# Designing a Nanobody Against an Acid-Rich Face of a SnoaL-like Protein

The target was a SnoaL-like domain-containing protein from Gammaproteobacteria, possibly one domain of a longer chain. The binder was a nanobody, a single antibody domain that usually meets its target through three loops, CDR1 to CDR3. Residues in both chains are numbered sequentially from the first one shown.

Target sequence: MDIEFAKNFSEEWIAAWNCHDIEQIISHYAAELEFTSPLIVARYADPDGTIYSREKLREYFLIGLTNNPALVFKLKQLLLGVNSLTLYYQNARGGETAECFEFNQNNKVIRSVSCYSF

Starting binder sequence: EVQLVESGGGLVQAGGSLRLSCAASGSISRILASRWYRQAPGKQRELVASISRRGRIKYVDSVKGRFTISRDNAENTLYLQMNSLKPEDTAVYYCWDLRYSDSEKEYWGQGTQVTVSS

Computed backbone of the complex, before any changes:
């Protein structure tokens, strides 16, 4: 994983969420993807817990922004992997999220997994 | 546009095995995910197994270790190998595809009956 890309992605992704800019947030993602979260399981009563397209992910993220109008993420750590990275950050309610991202050759997210503290 | 047809259901003794198939035909578009659902009499339809385009697999706990989902992309066919069948597995089994062309679309099969006698 290119360190300079990873640093820039982390800063831009966090800033986009903190500006509540859905178009900037979603611009990081490929049109077809797999985004898995326990919050998707809970919200949709769907044990698969996965969203498969950017258009549906946009809708899901808008719900998160709408339900959290004071949302601010605070990045705690950037972790690098193989064609992947993880952002560990303080989420909107004082807990922590570890969010893993995998990228395609165009530097768009094709897979993401959200993991939450209790 | 896309038609799904299940086959392979039937009557089997407890402890037996069945292999379900779901053939896709028509205007075949790009697959995002495939699933098997089941619905027992008087109960809600429930997820059994899921496989994503990238090959990520999920099972509900009640079938884990006994059932195996797989997909043959060249033949546009989804499979469910069901081993160690129990009377509690008696249900109508449905295949489900999520596909993408200009948007996401869900497709359902007609269902195939599986009956497990004690």
């Amino acid at each position: 994983m290119d360190i300079e890309f990873a640093k820039n992605f982390s800063e831009e992704w966090i800033a986009a969420w903190n500006c509540h800019d859905i178009e900037q947030i979603i611009s990081h993602y490929a049109a077809e993807l797999e985004f898995t979260s326990p919050l998707i399981v809970a919200r949709y009563a769907d044990p698969d817990g996965t969203i498969y397209s950017r258009e549906k992910l946009r809708e899901y993220f808008l719900i998160g922004l709408t339900n959290n109008p004071a949302l601010v993420f605070k990045l705690k750590q950037l972790l690098l992997g193989v064609n992947s990275l993880t952002l560990y950050y303080q989420n909107a309610r004082g807990g922590e999220t570890a969010e893993c991202f995998e990228f395609n050759q165009n530097n768009k997210v094709i897979r993401s997994v959200s993991c939450y503290s209790f | 546009e896309v038609q799904l047809v299940e086959s392979g259901g039937g009557l089997v003794q407890a402890g037996g095995s069945l292999r379900l198939s779901c053939a896709a035909s028509g205007s075949i578009s790009r697959i995002l995910a495939s699933r098997w659902y089941r619905q027992a009499p008087g109960k809600q339809r429930e997820l059994v197994a899921s496989i994503s385009r990238r090959g990520r697999i999920k099972y509900v706990d009640s079938v884990k270790g006994r059932f195996t989902i797989s997909r043959d992309n060249a033949e546009n066919t989804l499979y469910l190998q069901m081993n160690s069948l129990k009377p509690e597995d008696t249900a109508v089994y449905y295949c489900w595809d999520l596909r993408y062309s200009d948007s996401e679309k869900e497709y359902w099969g007609q269902g195939t009956q599986v009956t497990v006698s004690s």

The site posed a problem of mixed chemistry. Its loops and strands displayed the acids Glu32, Glu34, Asp46 and Asp48, yet Arg111 and Lys56 lay close by with the opposite charge. Between them were the aromatic ring of Tyr52, the nonpolar Pro47 and the small polar residues Thr50 and Ser53. A binder had to answer each feature without burying a charge against its like or leaving a polar group unpaired. Every structure and every effect on binding described here was computed by a structure prediction model that scored the interface; none was measured. For the starting sequence, the model gave no placement of the binder that could be trusted.

1. The first candidate carried R54G, in CDR2, and was likely a looser binder than the parent sequence, by prediction. Neither Arg54 nor Gly54 had a dependable set of contacts, so the structures could not explain the result. Glycine has no side chain beyond a hydrogen, and losing all the reach of arginine may have been the cost. The parent sequence stayed as it was.

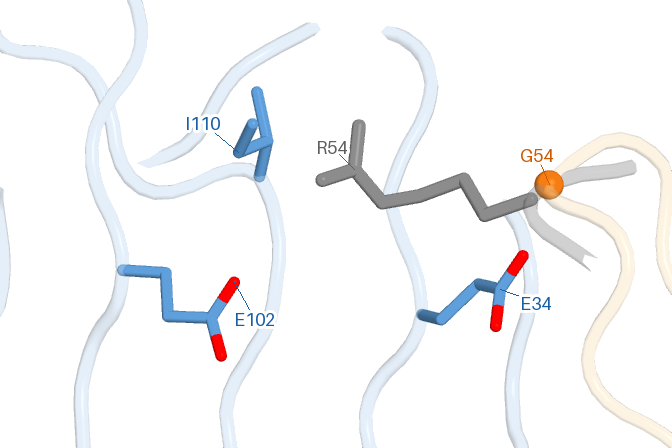
Close-up of R54G, with the old side chain in gray, the new one in orange, and the target's Glu34, Glu102 and Ile110 in blue. In every panel, a dashed line is a polar contact in that particular model; some don't hold up in repeat predictions, and the text doesn't count them.

2. The next candidate paired R30K in CDR1 with R53K in CDR2, and there was reason to expect that the pair made binding stronger. A trustworthy placement now appeared, in which the binder's Lys30 packed against the target's Glu32 and formed a salt bridge with it, while Lys53 formed another to the same acid. Opposite charges suit each other here, but arginine is also positive, so charge alone did not explain the gain. Nor could the two substitutions be told apart. Both were carried forward.

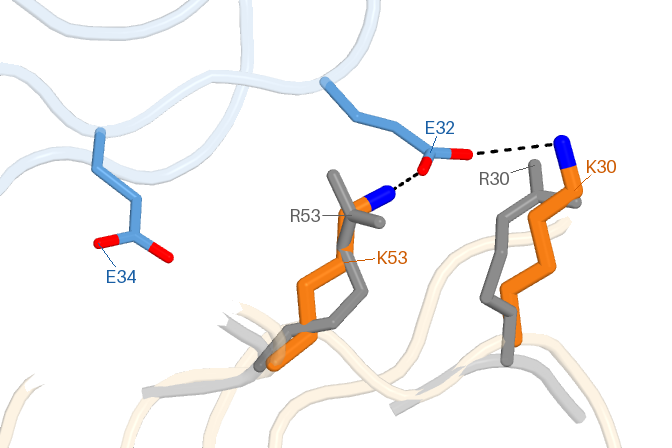
Close-up of R30K and R53K beside the target's Glu32 and Glu34.

3. The candidate with R54F was scored, and the predicted verdict was detrimental. In the parent sequence, Arg54 of CDR2 packed against the target's Glu34, hydrogen-bonded to it through its backbone, and made a salt bridge with Glu102. With Phe54, no reliable placement remained. Phenylalanine is bulky and uncharged, so it could not replace the salt bridge, and its size may also have fitted poorly. Arg54 was kept.

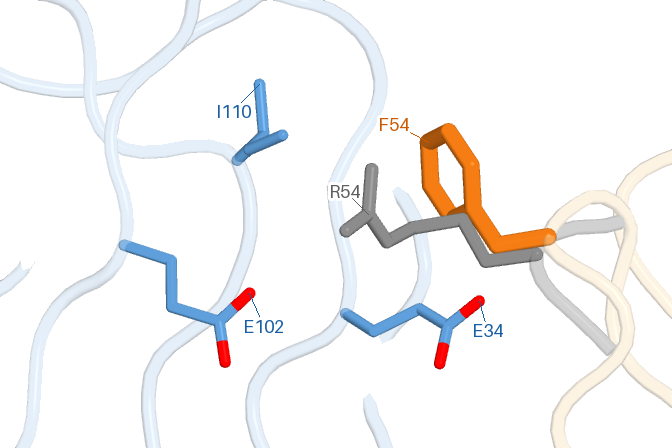
Close-up of R54F beside the target's Glu34, Glu102 and Ile110.

4. As for L32Q, in CDR1, the binder ended up binding far worse, according to the prediction. Leu32 had rested against the target's Glu32 and Tyr52; the model could not place Gln32 with any assurance. Leucine offers a nonpolar surface to the tyrosine ring, whereas glutamine brings a polar group that needs a partner. That exchange probably accounted for much of the loss. The parent sequence was unchanged.

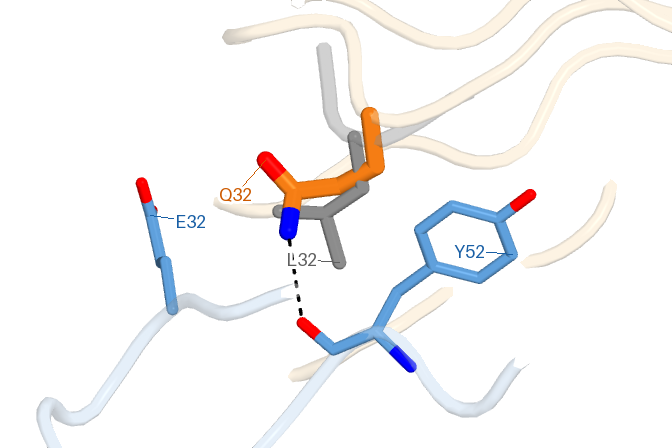
Close-up of L32Q beside the target's Glu32 and Tyr52.

5. Consider S52I, in CDR2, which was predicted to hurt binding severely. Ser52 had hydrogen-bonded to the target's Glu34 and lain against Tyr52, and neither contact could be relied on once isoleucine took its place. Isoleucine is larger and has no hydroxyl, so it could not have renewed the hydrogen bond through its side chain. Either difference may have mattered. Serine was retained.

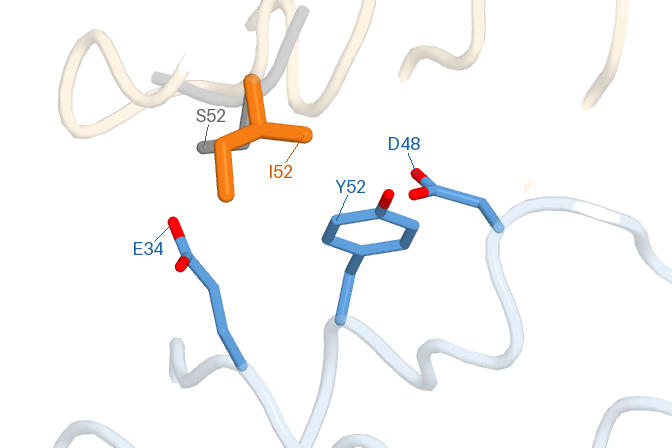
Close-up of S52I beside the target's Glu34, Asp48 and Tyr52.

6. The candidate with L32R was likely a much looser binder than the parent sequence, again by prediction. The position was the CDR1 leucine that touched the target's Glu32 and Tyr52. Arginine could in principle have attracted the acid, yet the model found no firm placement for it. The likely inference is that a nonpolar side chain beside Tyr52 was worth more here than an added positive charge. Leu32 stayed.

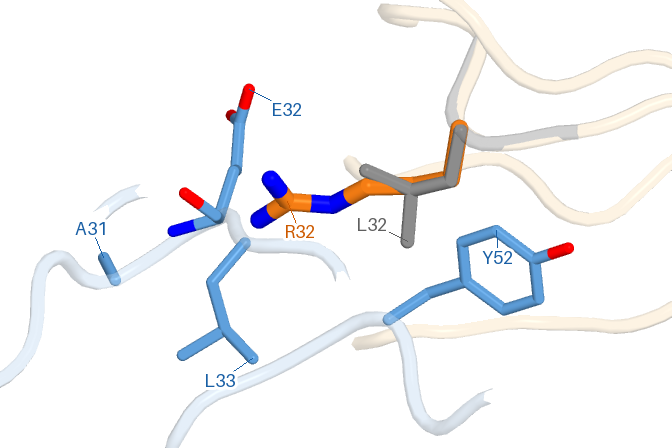
Close-up of L32R, laid onto the earlier design's pose, with the target's Ala31, Glu32, Leu33 and Tyr52.

7. The following candidate combined R35Q in CDR1 with S52I in CDR2, and there was reason to expect that the two together made binding much weaker. Arg35 had formed salt bridges with the target's Asp46 and Asp48, and glutamine, being neutral, cannot form them. Ser52 had supplied the hydrogen bond to Glu34. The placement was no longer dependable. S52I alone had already been predicted to do great harm, so the share due to R35Q remained unknown. Neither substitution was kept.

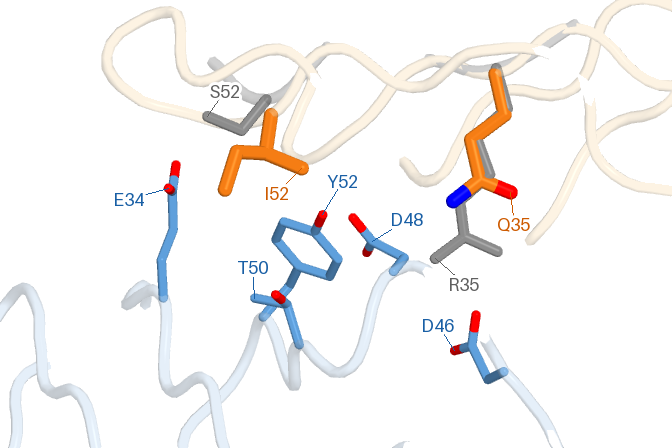
Close-up of R35Q and S52I, laid onto the earlier design's pose, with the target's Glu34, Asp46, Asp48, Thr50 and Tyr52.

8. The candidate with E104D, in CDR3, was scored, and the predicted verdict was strongly detrimental. The side chain of Glu104 had hydrogen-bonded to both the backbone and the side chain of the target's Ser53, and had packed against Ser53 and Lys56. Aspartate has the same charge but is shorter, and the model lost its hold on the placement. Reach, rather than charge, was the probable difference. Glu104 was kept.

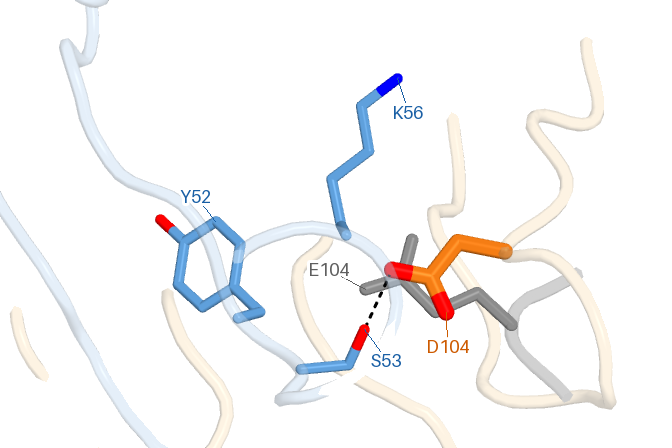
Close-up of E104D beside the target's Tyr52, Ser53 and Lys56.

9. As for S50P together with R56L, both in CDR2, the binder ended up binding far worse, by prediction. Ser50 had made only slight contact with the target's Asp48 and Tyr52. Arg56 had done more: a salt bridge with Asp48, a hydrogen bond to Thr50, and packing against Arg111 despite the like charge. Leucine can supply neither the charge nor the hydrogen bond, which may explain part of the loss, but the contribution of proline could not be separated. The parent sequence stood.

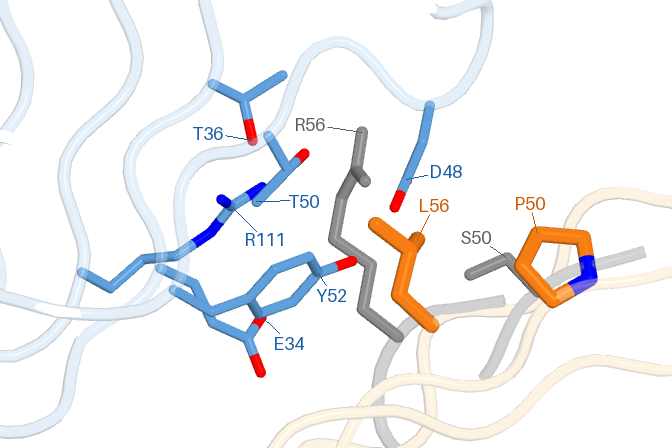
Close-up of S50P and R56L beside the target's Glu34, Thr36, Asp48, Thr50, Tyr52 and Arg111.

10. Consider S52F with R56K, another pair in CDR2, which was predicted to hurt binding severely. The substitutions replaced the serine that hydrogen-bonded to the target's Glu34 and the arginine that bridged to Asp48 and bonded to Thr50. No trustworthy placement survived. Phenylalanine is much larger than serine and lacks its hydroxyl, while lysine keeps arginine's positive charge, so the serine change might seem the likelier culprit. The pair alone could not settle the matter, and neither change was adopted.

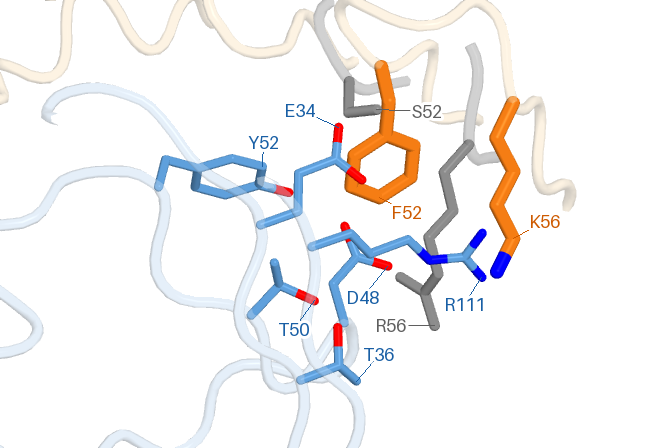
Close-up of S52F and R56K beside the target's Glu34, Thr36, Asp48, Thr50, Tyr52 and Arg111.

11. The candidate with R56K alone was likely a much looser binder than the parent sequence, by prediction. This single substitution showed that the change at position 56 was enough to do great harm without any help from position 52. Lysine retained the positive charge, yet the contacts with the target's Asp48, Thr50 and Arg111 could no longer be trusted. Arginine has a larger charged group with more hydrogen-bonding capacity, which may be what the position required. Arg56 remained.

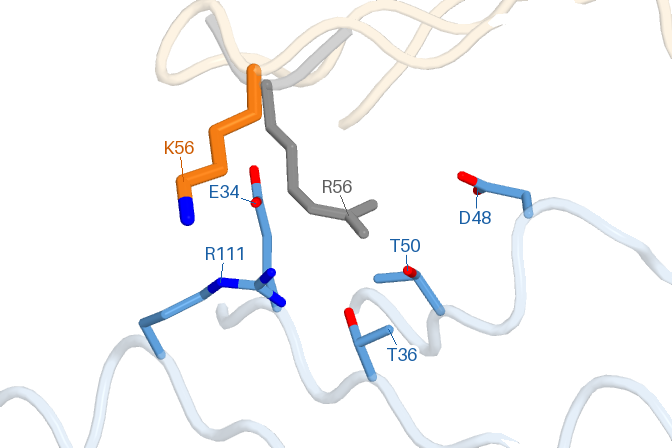
Close-up of R56K beside the target's Glu34, Thr36, Asp48, Thr50 and Arg111.

12. With S52T, in CDR2, there was reason to expect that binding to the target became much weaker. This was a gentle change on paper, because threonine keeps the hydroxyl that serine has and adds only a methyl group. Even so, the hydrogen bond to the target's Glu34 and the packing against Tyr52 gave way to an uncertain placement. Because the hydroxyl was still present, the added bulk was the more likely cause. Ser52 stayed in the parent sequence.

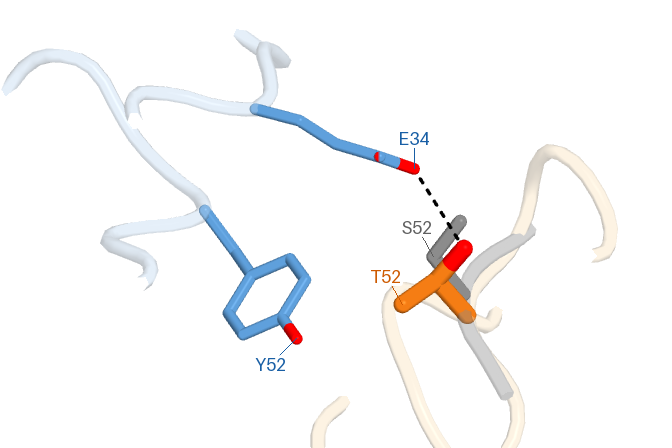
Close-up of S52T beside the target's Glu34 and Tyr52.

13. The candidate with R35D, in CDR1, was scored, and the predicted verdict was strongly detrimental. Arg35 had bridged to the target's Asp46 and Asp48 and packed against the latter. Aspartate reversed the charge, setting an acid before two acids, and no dependable placement resulted. Repulsion in place of attraction is the simplest explanation. The arginine was retained.

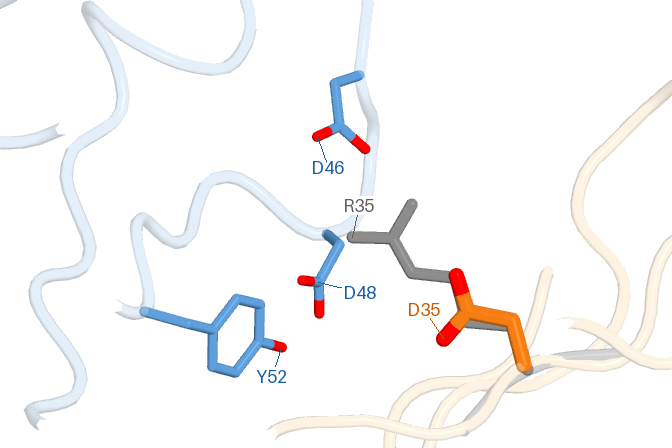
Close-up of R35D, laid onto the earlier design's pose, with the target's Asp46, Asp48 and Tyr52.

14. As for K58Y, at the end of CDR2, the binder ended up binding better, by prediction. Lys58 had packed against the target's Pro47, and Tyr58 did the same, so the list of contacts hardly changed. An aromatic ring generally suits a proline better than a lysine chain does, and that may be the source of the gain. Tyr58 was carried forward into the parent sequence.

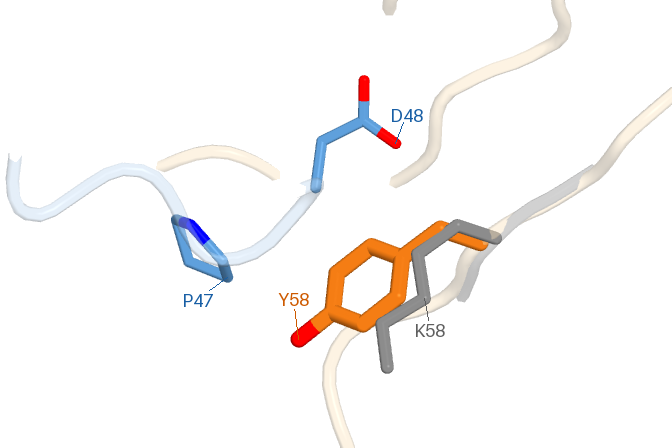
Close-up of K58Y beside the target's Pro47 and Asp48.

15. Consider R54L, in CDR2, which was predicted to help binding to the target. Arg54 now packed against the target's Glu34 and Ile110; Leu54 packed against Glu34 and Arg111. The hydrogen bond to Glu34 came from the binder's backbone and persisted through the exchange. Leucine is nonpolar but more compact than phenylalanine, and it put no positive charge beside Arg111, which may together explain the improvement. Leu54 joined the parent sequence.

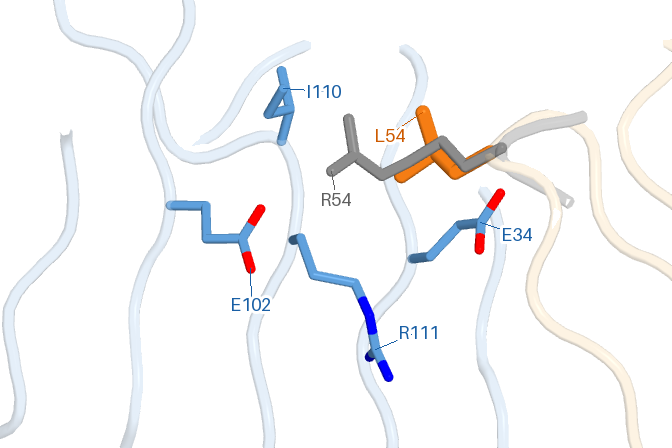
Close-up of R54L beside the target's Glu34, Glu102, Ile110 and Arg111.

16. The candidate with L54H and E104D was likely a much looser binder than the parent sequence, by prediction. Leu54 of CDR2 had packed against the target's Glu34 and Arg111, and Glu104 of CDR3 had hydrogen-bonded to Ser53 and packed against Lys56. Neither set of contacts was dependable afterward. E104D had been severely harmful by itself in an earlier parent, so its shorter side chain may account for the loss; the effect of histidine could not be isolated. Both original residues stayed.

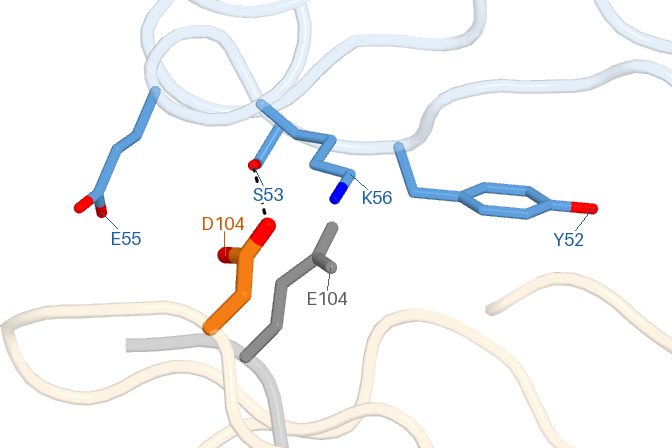
Close-up of E104D beside the target's Tyr52, Ser53, Glu55 and Lys56.

17. With R35W, in CDR1, there was reason to expect that binding became much weaker. The parent arginine still bridged to the target's Asp46 and Asp48. Tryptophan offered a large aromatic surface but no positive charge, and the model could not place it reliably. Two neighboring acids plausibly needed a charged partner more than a ring. Arg35 was kept.

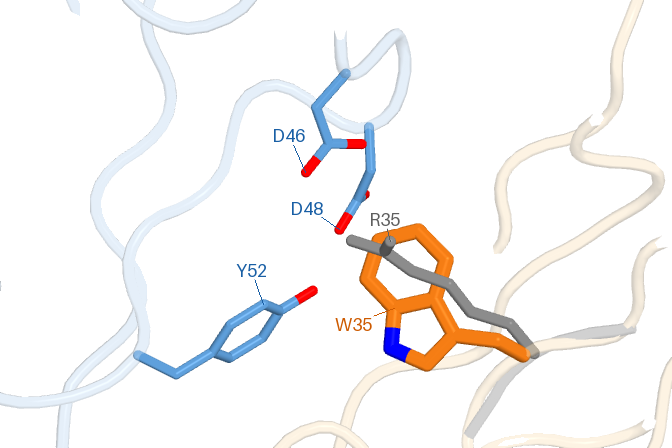
Close-up of R35W, laid onto the earlier design's pose, with the target's Asp46, Asp48 and Tyr52.

18. The candidate with Y58K, which restored the original CDR2 lysine, was scored, and the predicted verdict was detrimental. Lys58 in fact showed more contacts than Tyr58: its side chain hydrogen-bonded to the backbone of the target's Pro47, and it packed against both Pro47 and Asp48. The contacts therefore did not explain the loss, though a preference for an aromatic ring against proline would agree with it. Tyr58 remained.

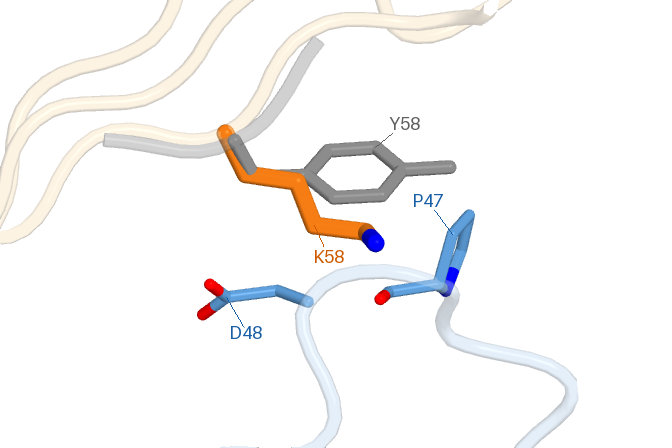
Close-up of Y58K beside the target's Pro47 and Asp48.

19. As for S50L, in CDR2, the binder ended up binding better, by prediction. Ser50 had only grazed the target's Asp48 and Tyr52, whereas Leu50 packed against Asp48. Elsewhere, Ser52 lost its packing against Tyr52. The larger nonpolar side chain probably buried more surface, although an acid is not its natural partner and the contacts explained the gain only in part. Leu50 was carried forward.

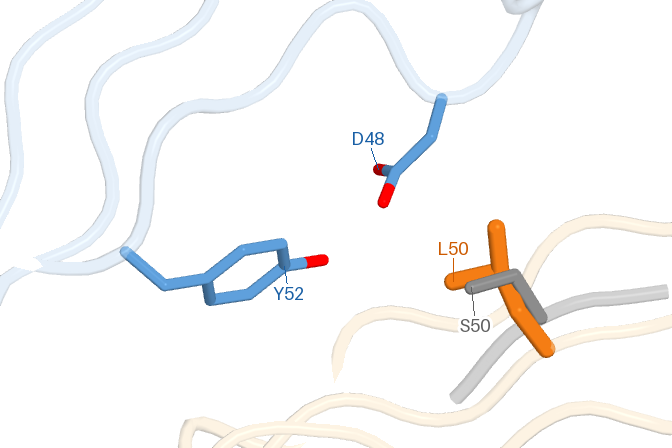
Close-up of S50L beside the target's Asp48 and Tyr52.

The best design overall was this last parent sequence, which combined R30K, S50L, R53K, R54L and K58Y. It was predicted to bind far better than the starting sequence, and its placement on the target was one the model held with confidence.

Final binder sequence: EVQLVESGGGLVQAGGSLRLSCAASGSISKILASRWYRQAPGKQRELVALISKLGRIYYVDSVKGRFTISRDNAENTLYLQMNSLKPEDTAVYYCWDLRYSDSEKEYWGQGTQVTVSS

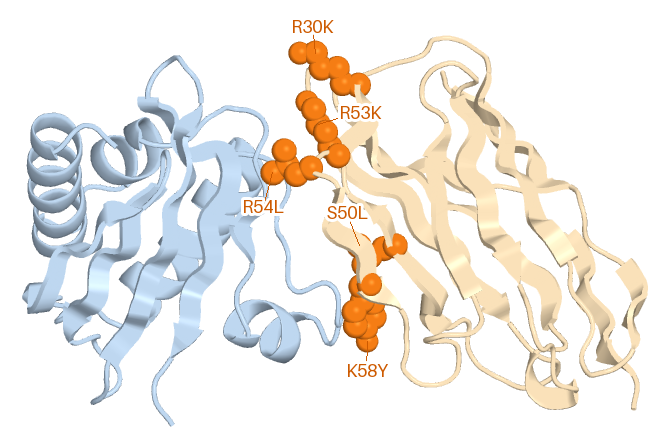
The whole final complex, with the target in pale blue, the binder in pale orange, and the side chains that differ from the start as orange spheres.

Taken together, the predictions favored a binder that answered the target's acids with well-placed positive charge. Arg35 faced Asp46 and Asp48, and neither an acid nor a tryptophan could stand in for it. Arg56 faced Glu34 and Asp48 and also hydrogen-bonded to Thr50 and Tyr52; there even lysine failed, so arginine itself should be kept. Lys30 and Lys53 both met Glu32, though they were only tested together and their separate worth is unknown.

Other positions called for nonpolar or aromatic side chains. Position 32 favored leucine against Tyr52, and both polar replacements were predicted to be very costly. Position 58 favored tyrosine over lysine against Pro47, a preference seen in both directions. Position 54 favored leucine over arginine, while glycine and phenylalanine had each fared worse than arginine there. Position 50 gained from leucine; proline was tried only alongside a harmful change, so it remains unjudged.

Two positions demanded precision. Position 52 favored the small hydroxyl of serine, which hydrogen-bonded to Glu34, and even one extra methyl group was predicted to be damaging. Position 104 favored the full length of glutamate, which hydrogen-bonded to Ser53, over the shorter aspartate. For this target, then, the predictions advise against added bulk at 52, a shortened acid at 104, polar groups at 32, and any loss of arginine at 35 or 56.